Designing a nanobody against a bacterial GrpB family protein

The target is a bacterial GrpB family protein: MPRIIALTDYDPAWPGKYEQEARQIASIFGDQMISIHHIGSTAIPDIRAKPIIDIMVVVRELEKVEQFNPPMISLGYTPRGEMGIPGRRYFRKDTQEVRSHHVHVYQLGHKAIQTQLNFRDYLRAHPAKALAYSQLKSELARKFRTDPERYTESKTDFILEINRLAAIWRDQDS

The starting nanobody, numbered sequentially along its chain: QVQLVESGGGLVQPGRSLRLSCAASGYTLSDDFIAWYRQAPGKQRELVASINPNGYTYYADSVKGRFTISRDNGKNTVYLQMNSLKPEDTAVYYCNVQFIDYWGQGTQVTVSS

Computed backbone of the complex, before any changes:
Amino acid sequence: MPRIIALTDYDPAWPGKYEQEARQIASIFGDQMISIHHIGSTAIPDIRAKPIIDIMVVVRELEKVEQFNPPMISLGYTPRGEMGIPGRRYFRKDTQEVRSHHVHVYQLGHKAIQTQLNFRDYLRAHPAKALAYSQLKSELARKFRTDPERYTESKTDFILEINRLAAIWRDQDS
Amino acid sequence: QVQLVESGGGLVQPGRSLRLSCAASGYTLSDDFIAWYRQAPGKQRELVASINPNGYTYYADSVKGRFTISRDNGKNTVYLQMNSLKPEDTAVYYCNVQFIDYWGQGTQVTVSS
């Protein structure tokens, strides 16, 4: 069956699902893990999102991440390498044949770490912008219901603008 | 209900020490990955130190050898011992509980002669 873009209202259970998974991932990565974060739309209260928990893991040495592939596979993940972002290790997990988790692993110092945390933190602090993003996603999900690639591509300009605003906001908040 | 209370900041002279505390209620810190971040005016928030549930620690290069993160499970508290403080350590320091993505309100540390 084609993959369908299905947004849901914010689910207050999402933080608990992040926590459960984060504990297991931290046990696997051990002393390589420097930090772990709930990211993406499910980390932003009160907006609509695909019910997929995005997790960022920051590690000391990226080249050692493949050593954790066997225990990550045992936890239900499929390792996917970089998947288009240089310096990332990407893992995806399906629960009952439905995508449930994404894990993004970066080495300390990778630019995406701050960009993605700024994005999350900015939208958490700016409800009007979070609502605008939620409304955009709802519109695009209706328009591209069975076309995940176009759905993702159509959000890019908005995401880039939020990233720009979040970086400015972070500098002023400091 | 989770509550996270940071304390121990203040104004000190260079070369002195401060001990920051991050005390929790409604959540057991020893089961989590705890981090101290800091943010100076005009700078990005940076990871300073972290301690995982197994006791493994991380320190930023700028503080290694001067700062020590530790945990007192009996008091459900994580500490940051800051020795040999420098003016560039001036910042708001935040405690972060990673598995529940919870942040304290921050405590100001000012190092000035």

All structures here are computed, and every gain, loss or tie in binding is a prediction rather than a measurement.

1. What does D32P+Y58I do, given that the binder's Asp32 in CDR1 only grazes target Arg23 and its Tyr58 in CDR2 rests against target Ile34 and Leu108? Predicted affinity falls sharply, so the starting design remains the current lead. Pro32 makes no lasting contact, and Ile58 lies against Ile34 and Arg60 instead of Leu108. Binder Thr57 loses its backbone hydrogen bond to Arg60, and new contacts elsewhere do not compensate. Losing the ring or stiffening CDR1 with proline could each be responsible.

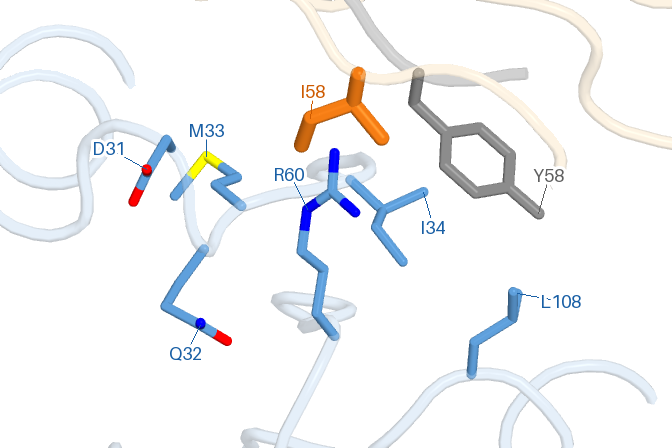
Y58I is shown near target Ile34, Arg60 and Leu108, with the old side chain gray, the new one orange and the target's residues blue. Only one of the repeated predictions is pictured each time, with dashes for its possible hydrogen bonds; only those that persist from model to model count as bonds in the text.

2. How does Y56R+F99L fare, when binder Tyr56 in CDR2 leans on target Asp31 and binder Phe99 in CDR3 covers target Ala22, Arg23, Ala26 and Ile36? The modelled interaction gets weaker, and the pair is dropped. Arg56 forms a salt bridge with Asp31 but also approaches the like charge of target Arg60. Leu99 no longer reaches Ala26 or Ile36, and binder Ser50 loses its hydrogen bond to the target's Ile34 backbone. Repulsion and poorer packing may both contribute.

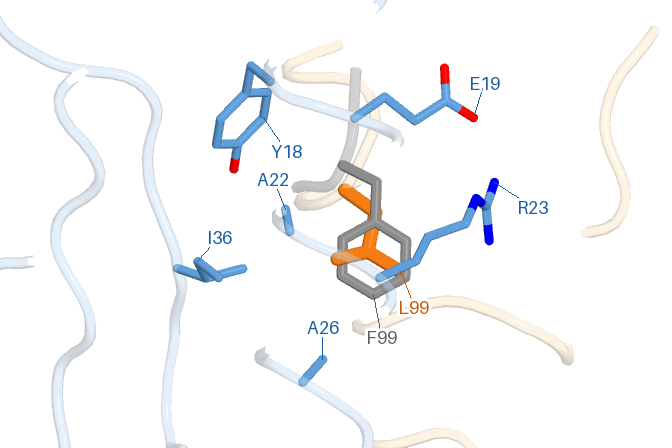
F99L is shown with target Ala22, Arg23, Ala26 and Ile36.

3. What happens with Y56Q alone, which replaces the ring lying against target Asp31? Predicted affinity stays about level, and the current lead stands. Gln56 rests on the same aspartate, which suggests that this contact does not require an aromatic side chain.

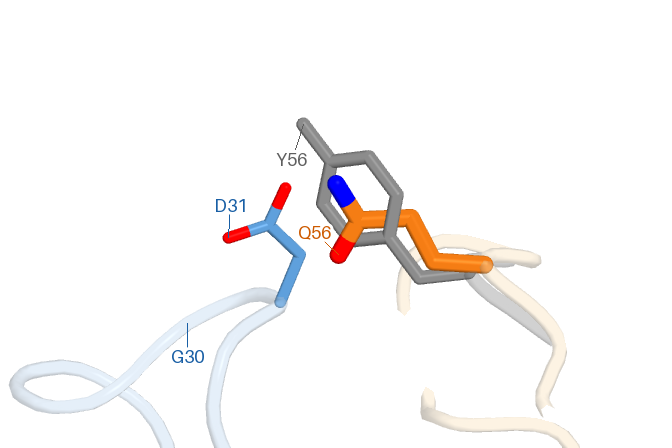
Y56Q is shown beside target Gly30 and Asp31.

4. Does D31R matter, reversing the charge of a binder CDR1 residue whose backbone hydrogen-bonds to target Arg23? The modelled interaction is essentially unchanged, and the substitution is not kept. Arg31 makes the same bond, probably because a main-chain contact depends little on the side chain.

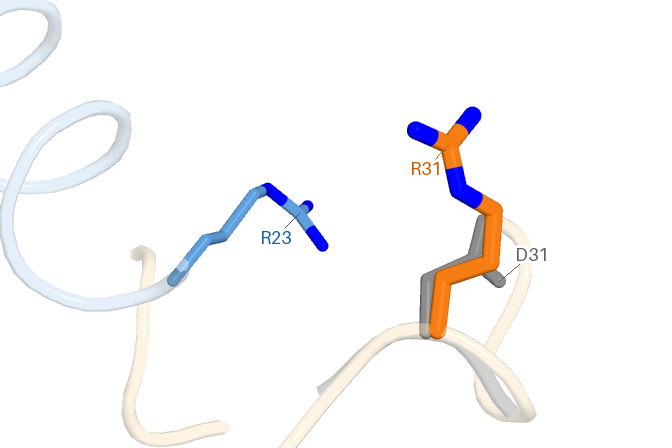
The binder's D31R is shown next to target Arg23.

5. What about D101K, at a binder CDR3 aspartate that forms salt bridges with target Arg120 and Arg124? Predicted affinity drops steeply, and the variant is discarded. It cannot be placed on the target with confidence, so its contacts are unknown. Lysine presumably turns attraction to these arginines into repulsion.

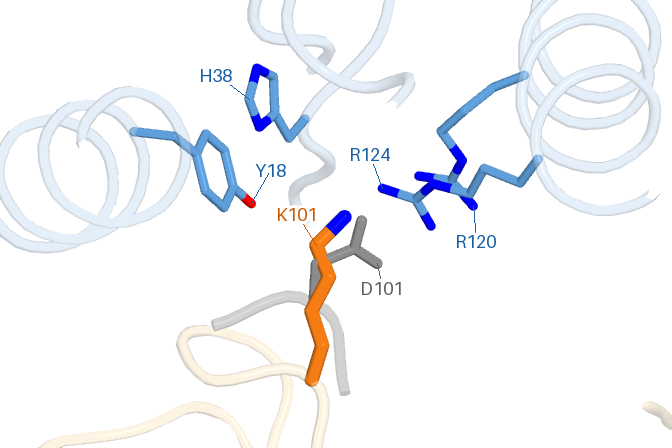
D101K is shown with target Tyr18, His38, Arg120 and Arg124.

6. What comes of Y58L, which puts a branched side chain where the binder's tyrosine meets target Ile34 and Leu108? The modelled interaction gets much weaker, and Tyr58 stays. No reliable binding arrangement emerges. Because this substitution comes alone, it suggests that hydrophobicity is not enough here and that the broad, flat ring matters.

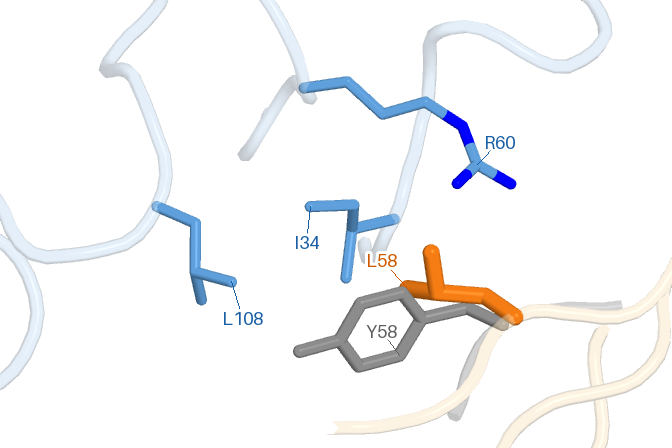
Y58L is shown with target Ile34, Arg60 and Leu108.

7. How does the binder respond to Y27F+F99Y, where its Tyr27 in CDR1 hydrogen-bonds to target Arg23 and its Phe99 lies across Ala22, Arg23, Ala26 and Ile36? Predicted affinity holds roughly steady, leaving the current lead in place. Phe27, lacking the hydroxyl, loses steady contact, while Tyr99 covers the same patch as before. Binder Asp32 gains a salt bridge with Arg23, which may offset the lost bond.

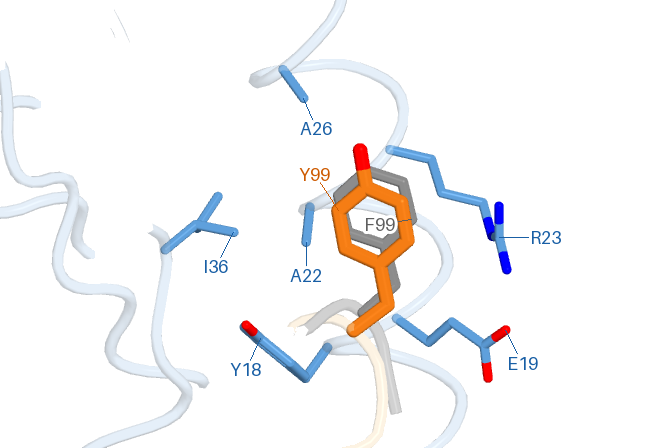
F99Y is shown with target Ala22, Arg23, Ala26 and Ile36.

8. What follows from D101L, which puts an uncharged side chain in place of the aspartate paired with target Arg120 and Arg124? There is a large fall in predicted affinity, and Asp101 is retained. The model finds no dependable placement for this variant. Since leucine fares badly just as lysine does, losing the salt bridges seems costly even without added repulsion.

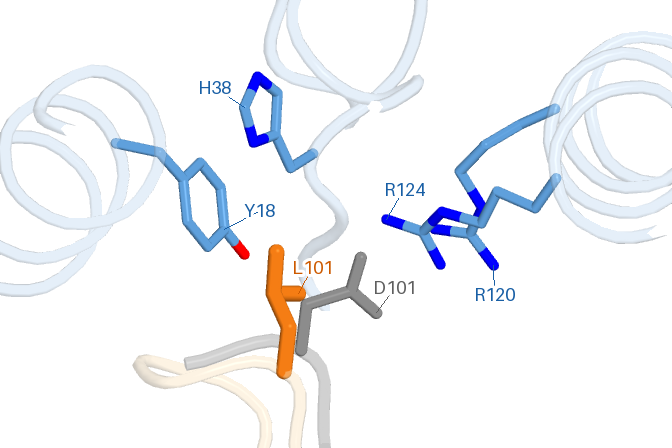
D101L is shown with target Tyr18, His38, Arg120 and Arg124.

9. What is the effect of S30A, at a binder CDR1 serine with no steady hold on the target? The modelled interaction gets stronger, and this variant becomes the current lead. Ala30 makes no lasting contact either, so the contacts do not explain the gain. An indirect effect on the loop's shape is possible.

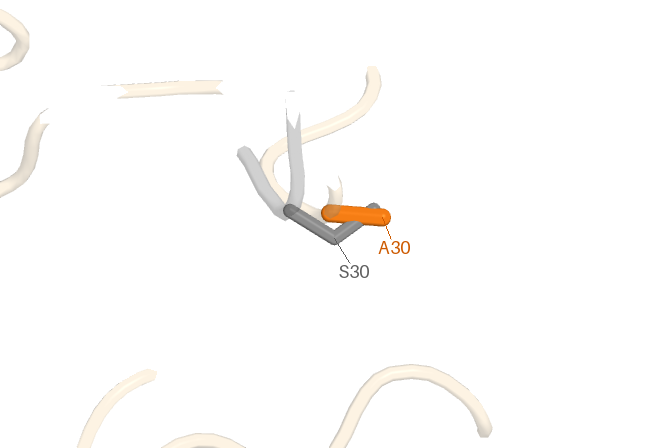
S30A is shown on the binder, with no target residue near enough to draw.

10. Where does D32E+I100Q lead, now that binder Asp32 forms a salt bridge with target Arg23 and binder Ile100 in CDR3 rests on target Glu19? Predicted affinity scarcely moves, and neither substitution is adopted. Glu32 preserves the bridge, and Gln100 adds a hydrogen bond to Glu19 while still lying against it. That bond may only repay the cost of taking polar groups out of water.

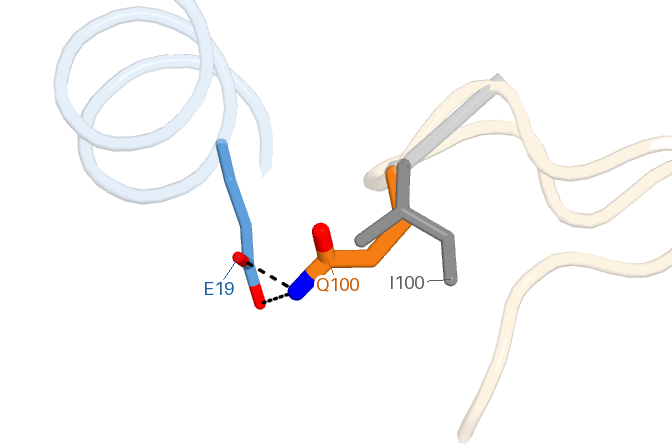
I100Q is shown beside target Glu19.

11. How does F33L+Y58F turn out, with the binder's Phe33 in CDR1 touching target Met33, Ile34 and Ser35, and its Tyr58 touching Ile34 and Leu108? Predicted affinity rises, and both substitutions enter the current lead. Leu33 keeps Met33 and Ser35 but lets go of Ile34, while Phe58 retains the tyrosine's partners. A ring without a hydroxyl may suit that nonpolar patch, or the smaller leucine may fit more easily, but the trial cannot separate these effects.

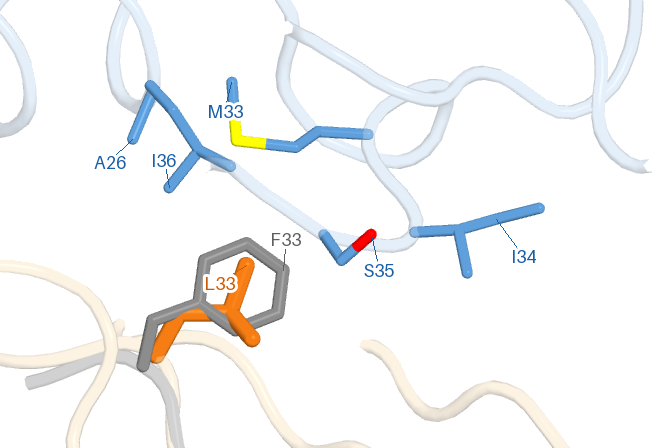
The binder's F33L is shown with target Met33, Ile34 and Ser35.

12. What does N54K+Y56S bring to CDR2, where binder Asn54 has no steady contact and Tyr56 now lies against target Gly30 and Asp31? The modelled interaction remains about as strong, so the current lead is unchanged. Lys54 finds no stable partner. Ser56 rests on target Asp31 and hydrogen-bonds to it, and binder Asn52 also bonds to that aspartate. Binder Asp101 loses its bridge to Arg120, however, which may cancel these gains.

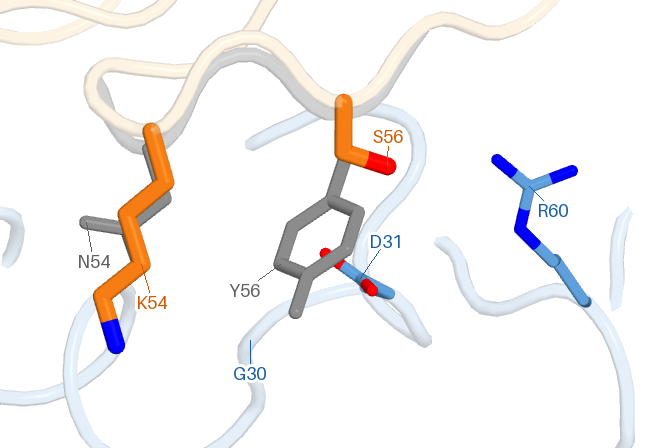
N54K+Y56S is shown with target Gly30, Asp31 and Arg60.

13. What results from Y27F+F58M, which alters the binder tyrosine bonded to target Arg23 and the phenylalanine lying on target Ile34 and Leu108? Predicted affinity falls a long way, and the pair is set aside. Phe27 loses its bond as binder Asp32 picks up a salt bridge with Arg23, and Met58 trades Leu108 for Arg60. Y27F was tolerated in trial 7, whereas isoleucine and leucine at 58 also accompanied large losses, so the missing ring is the likelier cause.

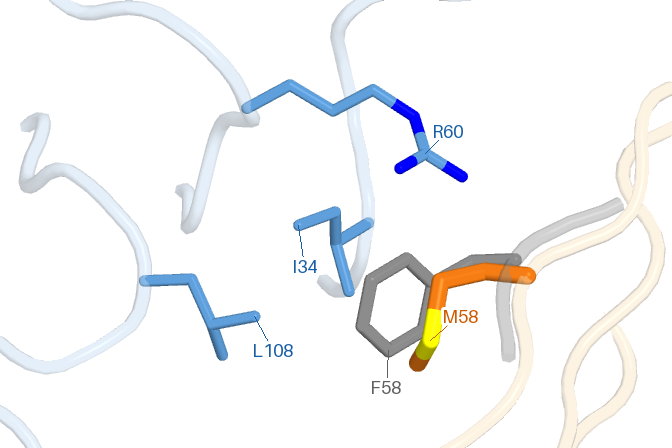
F58M is shown with target Ile34, Arg60 and Leu108.

14. How does Q98L+F99S play out in CDR3? Binder Gln98 touches target Ser35 and hydrogen-bonds to the Ile36 backbone and, through its own backbone, to Tyr18, while Phe99 covers Ala22, Arg23, Ala26 and Ile36. The modelled interaction gets far weaker, and neither substitution is kept. The variant has no trustworthy position on the target. Leucine cannot make a side-chain hydrogen bond and serine is too small to replace the ring, so either could account for the loss.

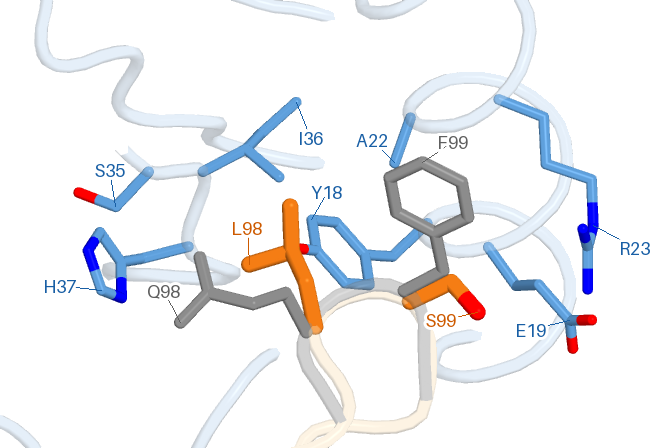
Q98L+F99S is laid onto the earlier design's pose, with target Tyr18, Ala22, Arg23, Ser35 and Ile36.

15. What does I34V+Y56S do, given that the binder's Ile34 in CDR1 has no steady target contact and its Tyr56 rests on target Gly30 and Asp31? Predicted affinity rises, making this the current lead. Val34 makes no lasting contact either. Ser56 lies against target Asp31 and hydrogen-bonds to it, binder Asn54 gains a bond to the same residue, and binder Leu33 loses touch with Ser35. These polar contacts may help, but Y56S brought no net gain alongside N54K, so the benefit could depend on keeping Asn54 or on Val34 adjusting the binder's internal packing.

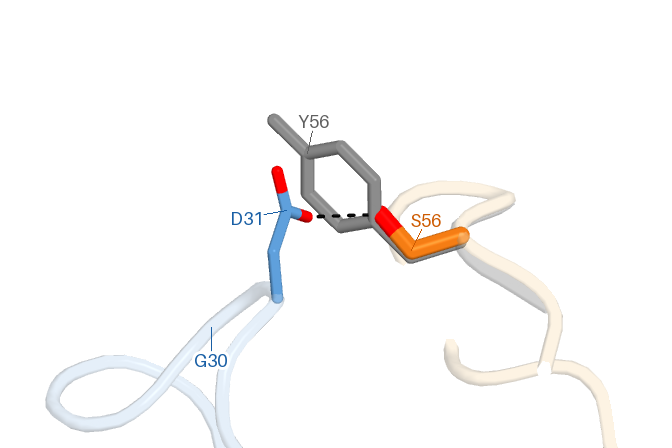
Y56S is shown beside target Gly30 and Asp31.

The best design overall carries S30A+F33L+I34V+Y56S+Y58F, and its predicted affinity is far above the start's, with a confidently modelled interface: QVQLVESGGGLVQPGRSLRLSCAASGYTLADDLVAWYRQAPGKQRELVASINPNGSTFYADSVKGRFTISRDNGKNTVYLQMNSLKPEDTAVYYCNVQFIDYWGQGTQVTVSS

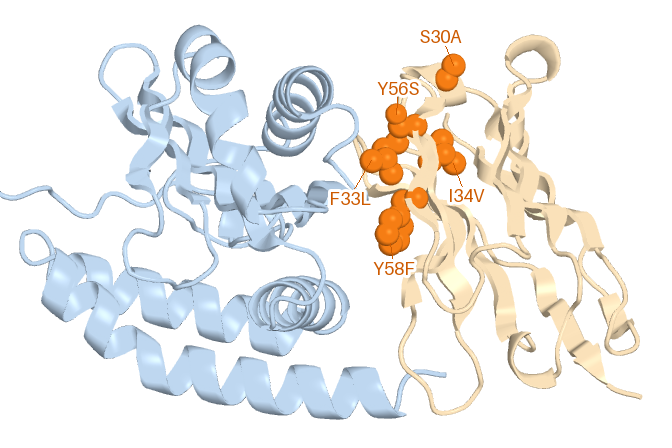
The whole final complex is shown with the target pale blue, the binder pale orange and the side chains that differ from the start as orange spheres.

What does this target want from a binder? The predictions most clearly favor an acidic residue at binder position 101, facing target Arg120 and Arg124, and an aromatic ring at 58, against target Ile34 and Leu108. They also favor phenylalanine or tyrosine at 99, over target Ala22, Arg23, Ala26 and Ile36, beside a Gln98 that bonds to the target's backbone, though these positions were only changed alongside others.

Around target Asp31, the best model uses small polar side chains, the binder's Asn54 and Ser56. It also carries Ala30, whose benefit is unexplained, and Leu33 and Val34, whose separate effects are unknown. Binder positions 27, 31 and 100 appear more forgiving. The predictions argue against a positive or nonpolar residue at 101 and a non-aromatic one at 58, and more tentatively against shrinking 99, leucine at 98, proline at 32, or an arginine at 56 close to target Arg60.